# Fitting a minibinder to an HNH endonuclease surface

The surface this binder covers is a patch of helices and loops where aromatic side chains lie among arginines. It belongs to an HNH endonuclease family protein from Actinomycetes, and the sequence here may be just one domain. Every structure and binding effect below is computed, not measured.

Target sequence: MDSDGNPIDVGRTTRLIPRKLRRALAARDCGCAFPGCGRPAAWTEGHHIIHWSNGGPTNLSNLVLLCRFHHTTIHRGDWTVHISKDDGHPWFTPPAWIDPQRKPLPAHNRRNQLPFAA

The starting binder is a helical miniprotein of 69 residues: SEEEIREMLYDMAKGMAIMFKELDDEDAKELMRKELEKEYKFYKKLGKFTKDYYDYMLEKAFEYYDALQ

Predicted structure:
């Protein structure tokens, strides 16, 4: 909910990301959320974690900002992403061909705002 | 499979080229090289990403950038 009391999530109403939701994403992610990236928010697109075509809502909990390169990485490279209920930030799981342990990695901004997880 | 991995790397390389497509050739390729080196160092820490995969991505990113011009 923004300062005007308007809900920022729009659910299944539209796949388009409204201005207020985009601003919330930028505040949370501060640019490309992929670990180690951090490219400016102006270079990012909103990515539906559960794809729109699969019923994914246009909600803060189902969106992440990614630059074109990392948007392609997620879509094509078998990375997965989720928004942690514990900290509210994106976490990225590499494919097994990159990391056989598939250890989840915190988003770039999560590392900058909070102590690194060991 | 190795073929599937290289298809993924090719698609990722296209994403890199698209990001810099509006820059002049020399500037774009220098930035693509720098960004792909960052990706290589990051992925190498994870243990499975080889220099051959990096070289392939760099080659395909330059190729696709040239095709976009």
């Amino acid at each position: 909910m923004d300062s005007d009391g308007n809900p920022i999530d729009v659910g299944r109403t539209t796949r388009l990301i409204p201005r207020k939701l985009r601003r919330a994403l930028a505040a949370r992610d501060c640019g490309c959320a992929f670990p180690g990236c951090g490219r400016p928010a102006a270079w990012t697109e909103g990515h539906h974690i559960i794809h729109w075509s699969n019923g994914g809502p246009t909600n803060l909990s189902n969106l992440v900002l990614l630059c074109r390169f990392h948007h392609t990485t997620i879509h094509r490279g078998d990375w997965t992403v989720h928004i942690s209920k514990d900290d509210g930030h994106p976490w990225f799981t590499p494919p097994a061909w990159i990391d056989p342990q598939r250890k989840p990695l915190p988003a770039h901004n999560r590392r900058n705002q909070l102590p690194f997880a060991a | 499979s190795e073929e599937e991995i290289r298809e993924m790397l090719y698609d990722m390389a296209k994403g890199m080229a698209i990001m810099f497509k509006e820059l002049d050739d020399e500037d774009a390729k220098e930035l693509m090289r720098k960004e792909l080196e960052k990706e290589y160092k990051f992925y190498k820490k994870l243990g499975k990403f080889t220099k051959d995969y990096y070289d392939y991505m760099l080659e395909k990113a330059f190729e696709y950038y040239d095709a976009l011009q």

Each design is made from the best one so far, called the template, and compared with it.

## Across the two contact helices

The first design changes M to L at position 8, D to W at 11, E to Q at 35 and Y to I at 43. On the target, the original methionine touches R76, G77 and W97, the aspartate pairs with R76, the glutamate pairs with R39, and the tyrosine meets F34, W79 and I98. When these substitutions are modeled, the complex is greatly destabilized. No reliable pose emerges. Removing salt bridges may contribute, but no single substitution can be blamed.

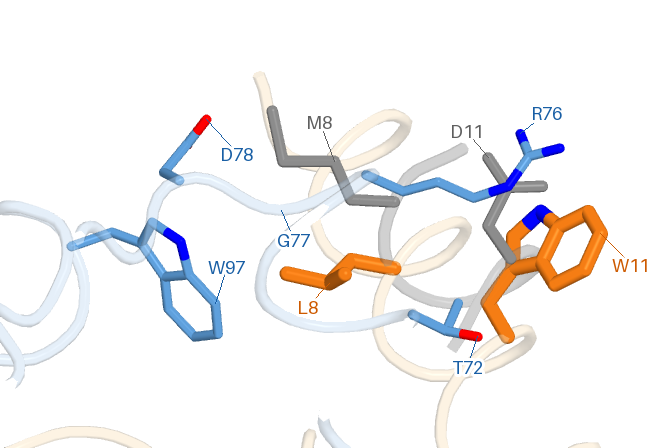
M to L at 8 and D to W at 11 near target R76 and W97, with old side chains gray, new ones orange and target residues blue. Dashes in these pictures mark polar contacts in a single prediction; a bond that most other predictions lack is treated as absent in the text.

Next comes L to F at position 23, a binder loop residue with no steady target contact. The model says this leaves the interface about as strong as before, so the template stays. The ring reaches target W43 while binder M19 loses touch with it, perhaps an even trade.

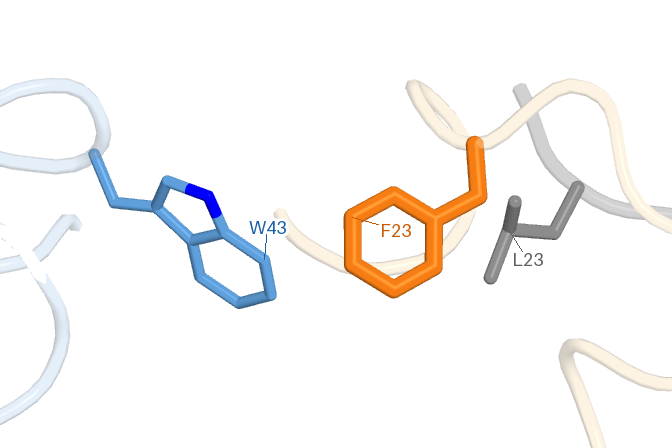
L to F at 23 beside target W43.

Another design combines M to W at position 8, M to Y at 16, E to D at 35 and K to W at 48. The old residues touch, respectively, the target's patch around W97, its F69, its R39 and the backbone of its I98. This variant shows reduced predicted binding. Its placement is uncertain, so crowding by the larger rings is only a guess.

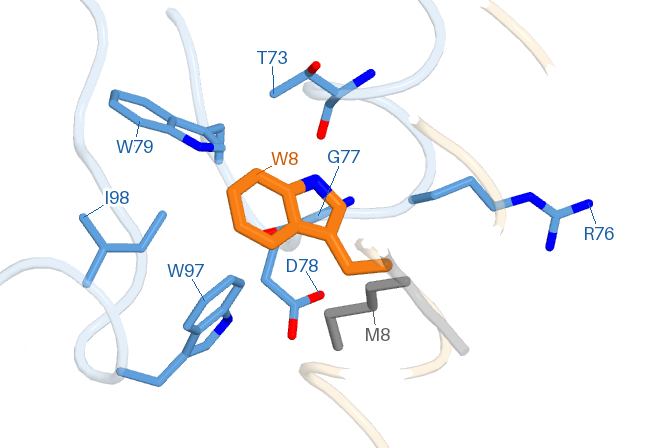
M to W at 8, laid onto the template's pose, near target R76, G77 and W97.

The next set is M to F at position 12, F to N at 20, E to A at 39 and K to H at 48. Binder M12 touches target F69 and T73, and binder F20 touches target W43. The glutamate meets target F69 and H70, and the lysine shares a backbone hydrogen bond with target I98. The variant is predicted to bind far less tightly than the template. It has no dependable pose, leaving the cause unresolved.

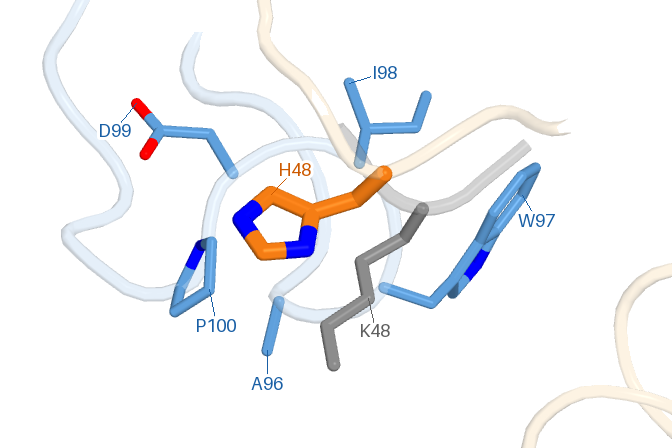
K to H at 48 beside target W97, I98 and P100.

## Around target R39, R68 and F69

G to K at position 15 replaces a glycine that only grazes target R68, F69 and T72. With this substitution, the modeled interaction is undermined. The binder cannot be placed with confidence. A long, positive side chain may suit neither the space nor the nearby arginine.

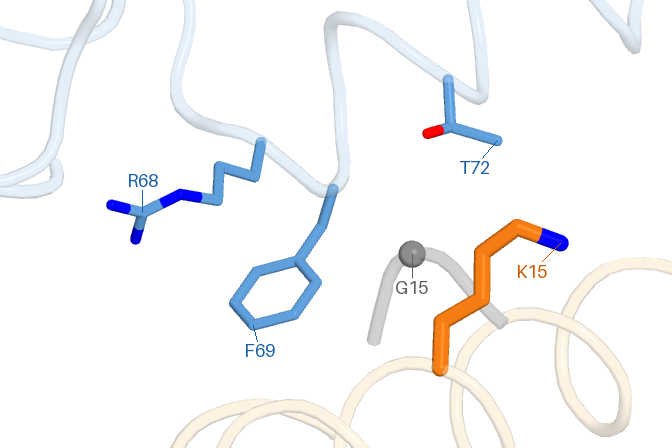
G to K at 15 facing target R68, F69 and T72.

E to M at position 35 changes a residue that forms a salt bridge with target R39. When it is modeled, the complex is destabilized. The pose is unsettled, but the lost charge pair is a plausible cause.

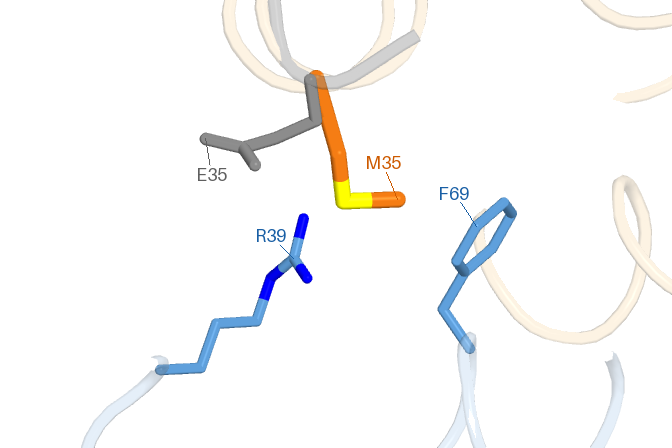
E to M at 35 near target R39 and F69.

E to Y at position 39 comes with L to G at 46. The glutamate touches target F69 and hydrogen-bonds to H70, while the leucine rests against target I98 and L105. The model says the pair weakens the interface. With no trustworthy pose, either added bulk or lost packing could be responsible.

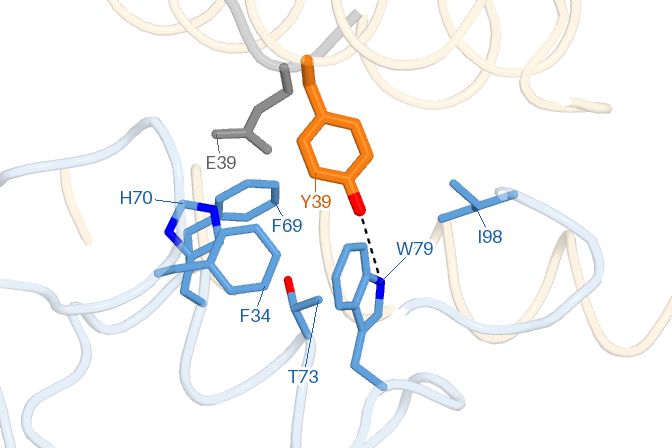
E to Y at 39 near target F34, F69 and H70.

G to A at position 15 adds a methyl group where glycine skims target R68, F69 and T72. The variant shows greatly improved predicted binding and becomes the template. Alanine settles against target R68 and T72, and binder E22 gains a salt bridge with that arginine. The methyl probably fills a gap too small for lysine, and alanine also favors a helix more than glycine does.

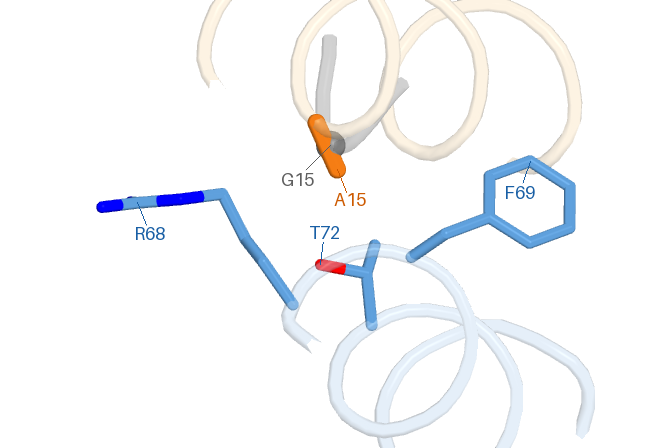
G to A at 15 facing target R68, F69 and T72.

E to D at position 39 shortens an acid that, in this template, pairs with target R39 besides contacting F69 and H70. The variant is predicted to bind more tightly, and the aspartate is carried forward. It gives up the hydrogen bond to target H70 but keeps the other contacts, while binder L36 regains target F69. The shorter side chain may let its helix sit more snugly.

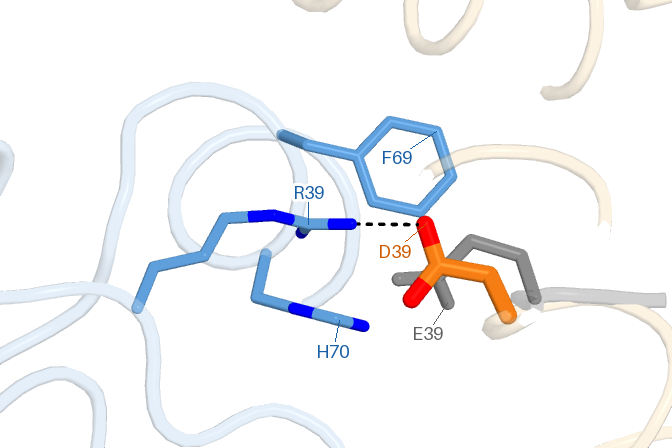
E to D at 39 among target R39, F69 and H70.

## The flanking arginines

M to I at position 8 is paired with E to M at 35. The old methionine lies against target R76 and W97, and the glutamate pairs with target R39. Due to these substitutions, the computed interaction is severely undermined. Isoleucine keeps the same neighbors, while the new methionine touches the arginine without a salt bridge. That loss is the likelier cause, since the same change at 35 also hurts alone.

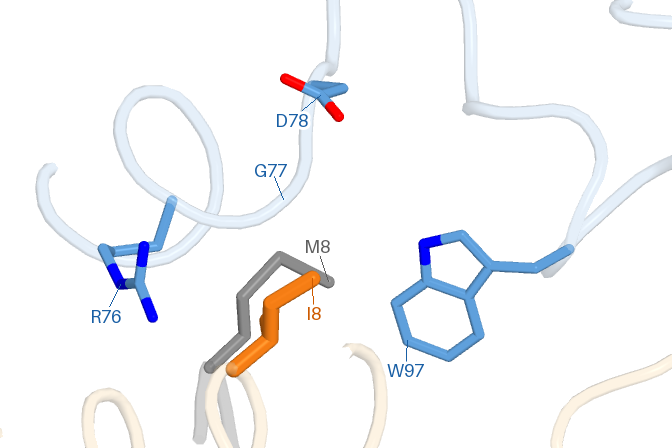
M to I at 8 near target R76 and W97.

I to E at position 18 puts an acid where isoleucine leans on target R68. When this is modeled, the complex is destabilized. The glutamate touches the arginine but forms no salt bridge, and binder E22 loses its own bridge there. The two acids may be interfering with each other.

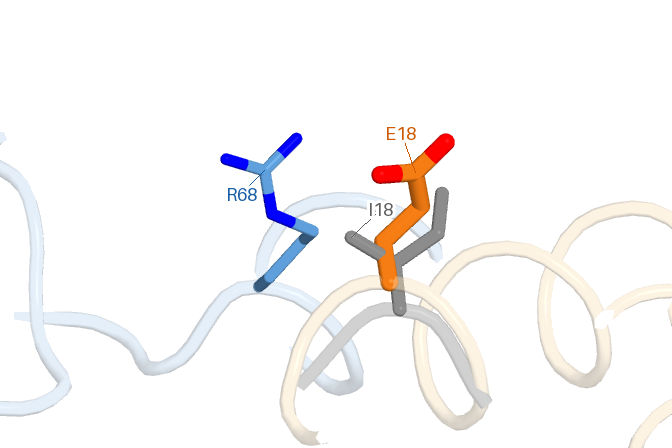
I to E at 18 beside target R68.

## The aromatic center and its rim

M to A at position 16 accompanies Y to F at 43. The methionine touches target F69, while the tyrosine touches target F34 and F69 and hydrogen-bonds to H70. The model says the pair strengthens the interface, and both join the template. Alanine still reaches target F69. Phenylalanine loses the hydrogen bond but adds target T73 and W79, so a ring without a hydroxyl may suit this largely nonpolar pocket, though neither substitution is tested alone here.

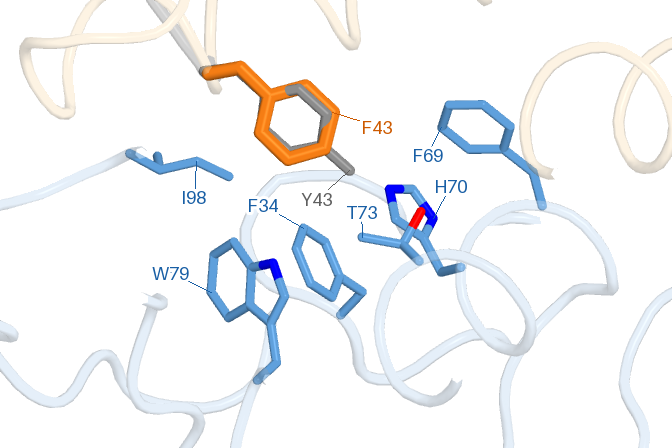
Y to F at 43 among target F34, F69, T73 and W79.

The next design changes M to G at position 12 and L to M at 36. Both old residues touch target F69, and the methionine also covers target T73. The variant shows reduced predicted binding. Glycine only brushes the target, and the new methionine makes no lasting contact, suggesting that packing around the central ring has thinned.

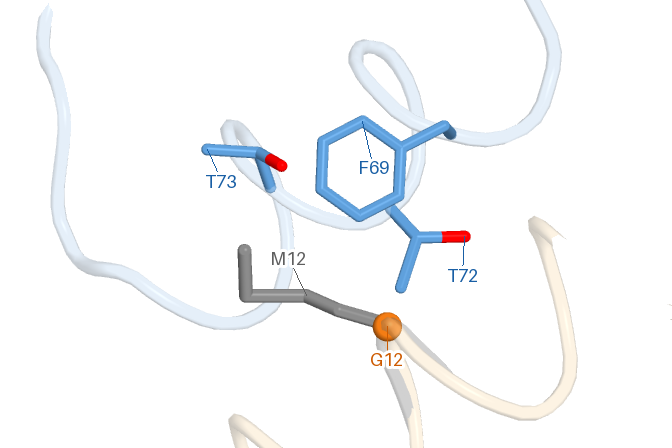
M to G at 12 near target F69, T72 and T73.

Four substitutions arrive together: E to R at position 4, M to I at 8, I to E at 18 and L to F at 23. The old glutamate has no steady partner. On the target, the methionine touches R76, G77 and W97, the isoleucine R68, and the leucine W43. The variant is predicted to bind more tightly than the template, and all four are kept.

Binder R4 forms a salt bridge with target D78, binder I8 preserves its position's contacts, and binder F23 just grazes target W43. Binder E18 now bridges to target R68 in place of binder E22. The new charge pairs may explain the gain, but none is isolated, and glutamate at 18 evidently depends on context.

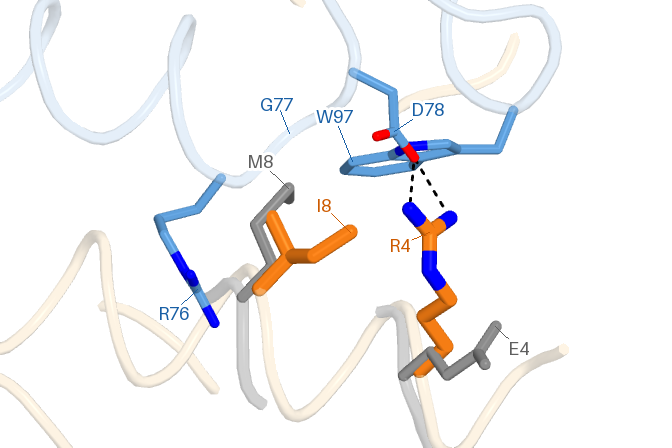
E to R at 4 and M to I at 8 near target R76, D78 and W97.

A to M at position 16 restores the original residue where alanine touches target F69. With this substitution, the predicted interaction is essentially undisturbed, and the template keeps alanine. Methionine touches the same ring. This indifference suggests that phenylalanine at 43 supplies most of the earlier paired gain.

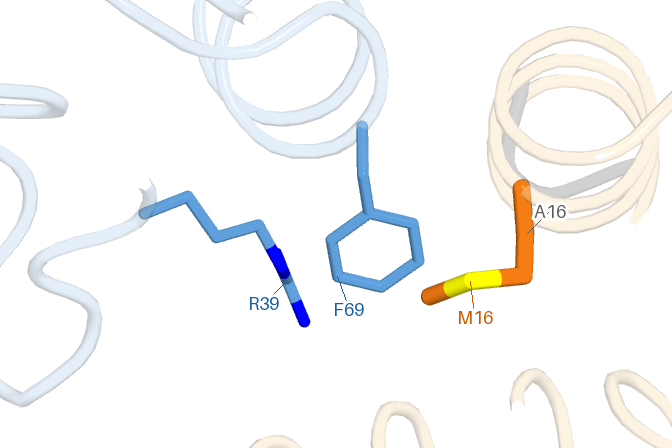
A to M at 16 near target R39 and F69.

L to I at position 36 reshapes another side chain resting on target F69. When it is modeled, the complex is destabilized. Isoleucine scarcely reaches the ring, binder D39 loses its bridge to target R39, and binder F43 loses target F69 and T73. Branching closer to the backbone may shift how the helix sits.

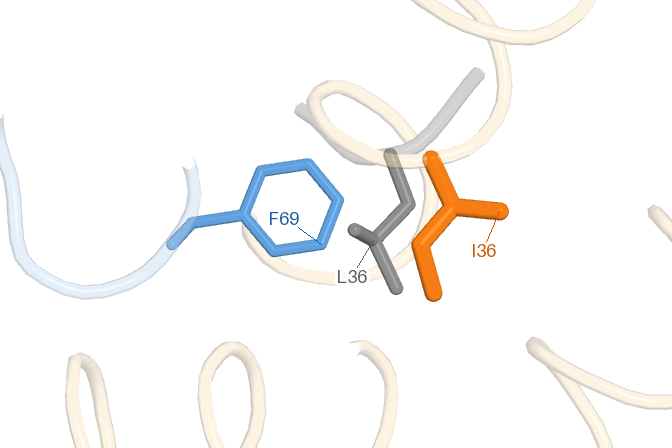
L to I at 36 beside target F69.

## The whole interface

The best design carries R4, I8, A15, A16, E18, F23, D39 and F43. It is predicted to bind far better than the start, with a confidently modeled interface.

Final sequence: SEERIREILYDMAKAAAEMFKEFDDEDAKELMRKELEKDYKFFKKLGKFTKDYYDYMLEKAFEYYDALQ

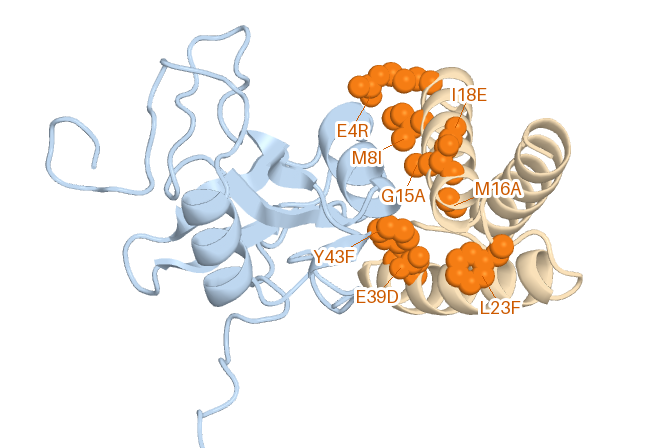
The final complex, with the target pale blue, the binder pale orange and side chains that differ from the start as orange spheres.

The predictions favor close nonpolar packing around target F69, supplied by binder M12, M19, L36 and F43. The clearest single gain comes from a small side chain, alanine, at binder position 15, while position 16 accepts alanine or methionine. Nearby, the binder's hydrophobic I5, I8, L46 and F49 cover the target's W97 and I98.

Around that center, the predictions favor complementary charges: acids at binder positions 35 and 39 for target R39, with aspartate preferred at 39. Binder D11 opposite target R76, binder R4 opposite target D78 and binder E18 opposite target R68 fit the pattern, though their support comes only from combined substitutions. The changes to avoid are lysine at 15, loss of the acid at 35, and substitutions that pull side chains away from target F69.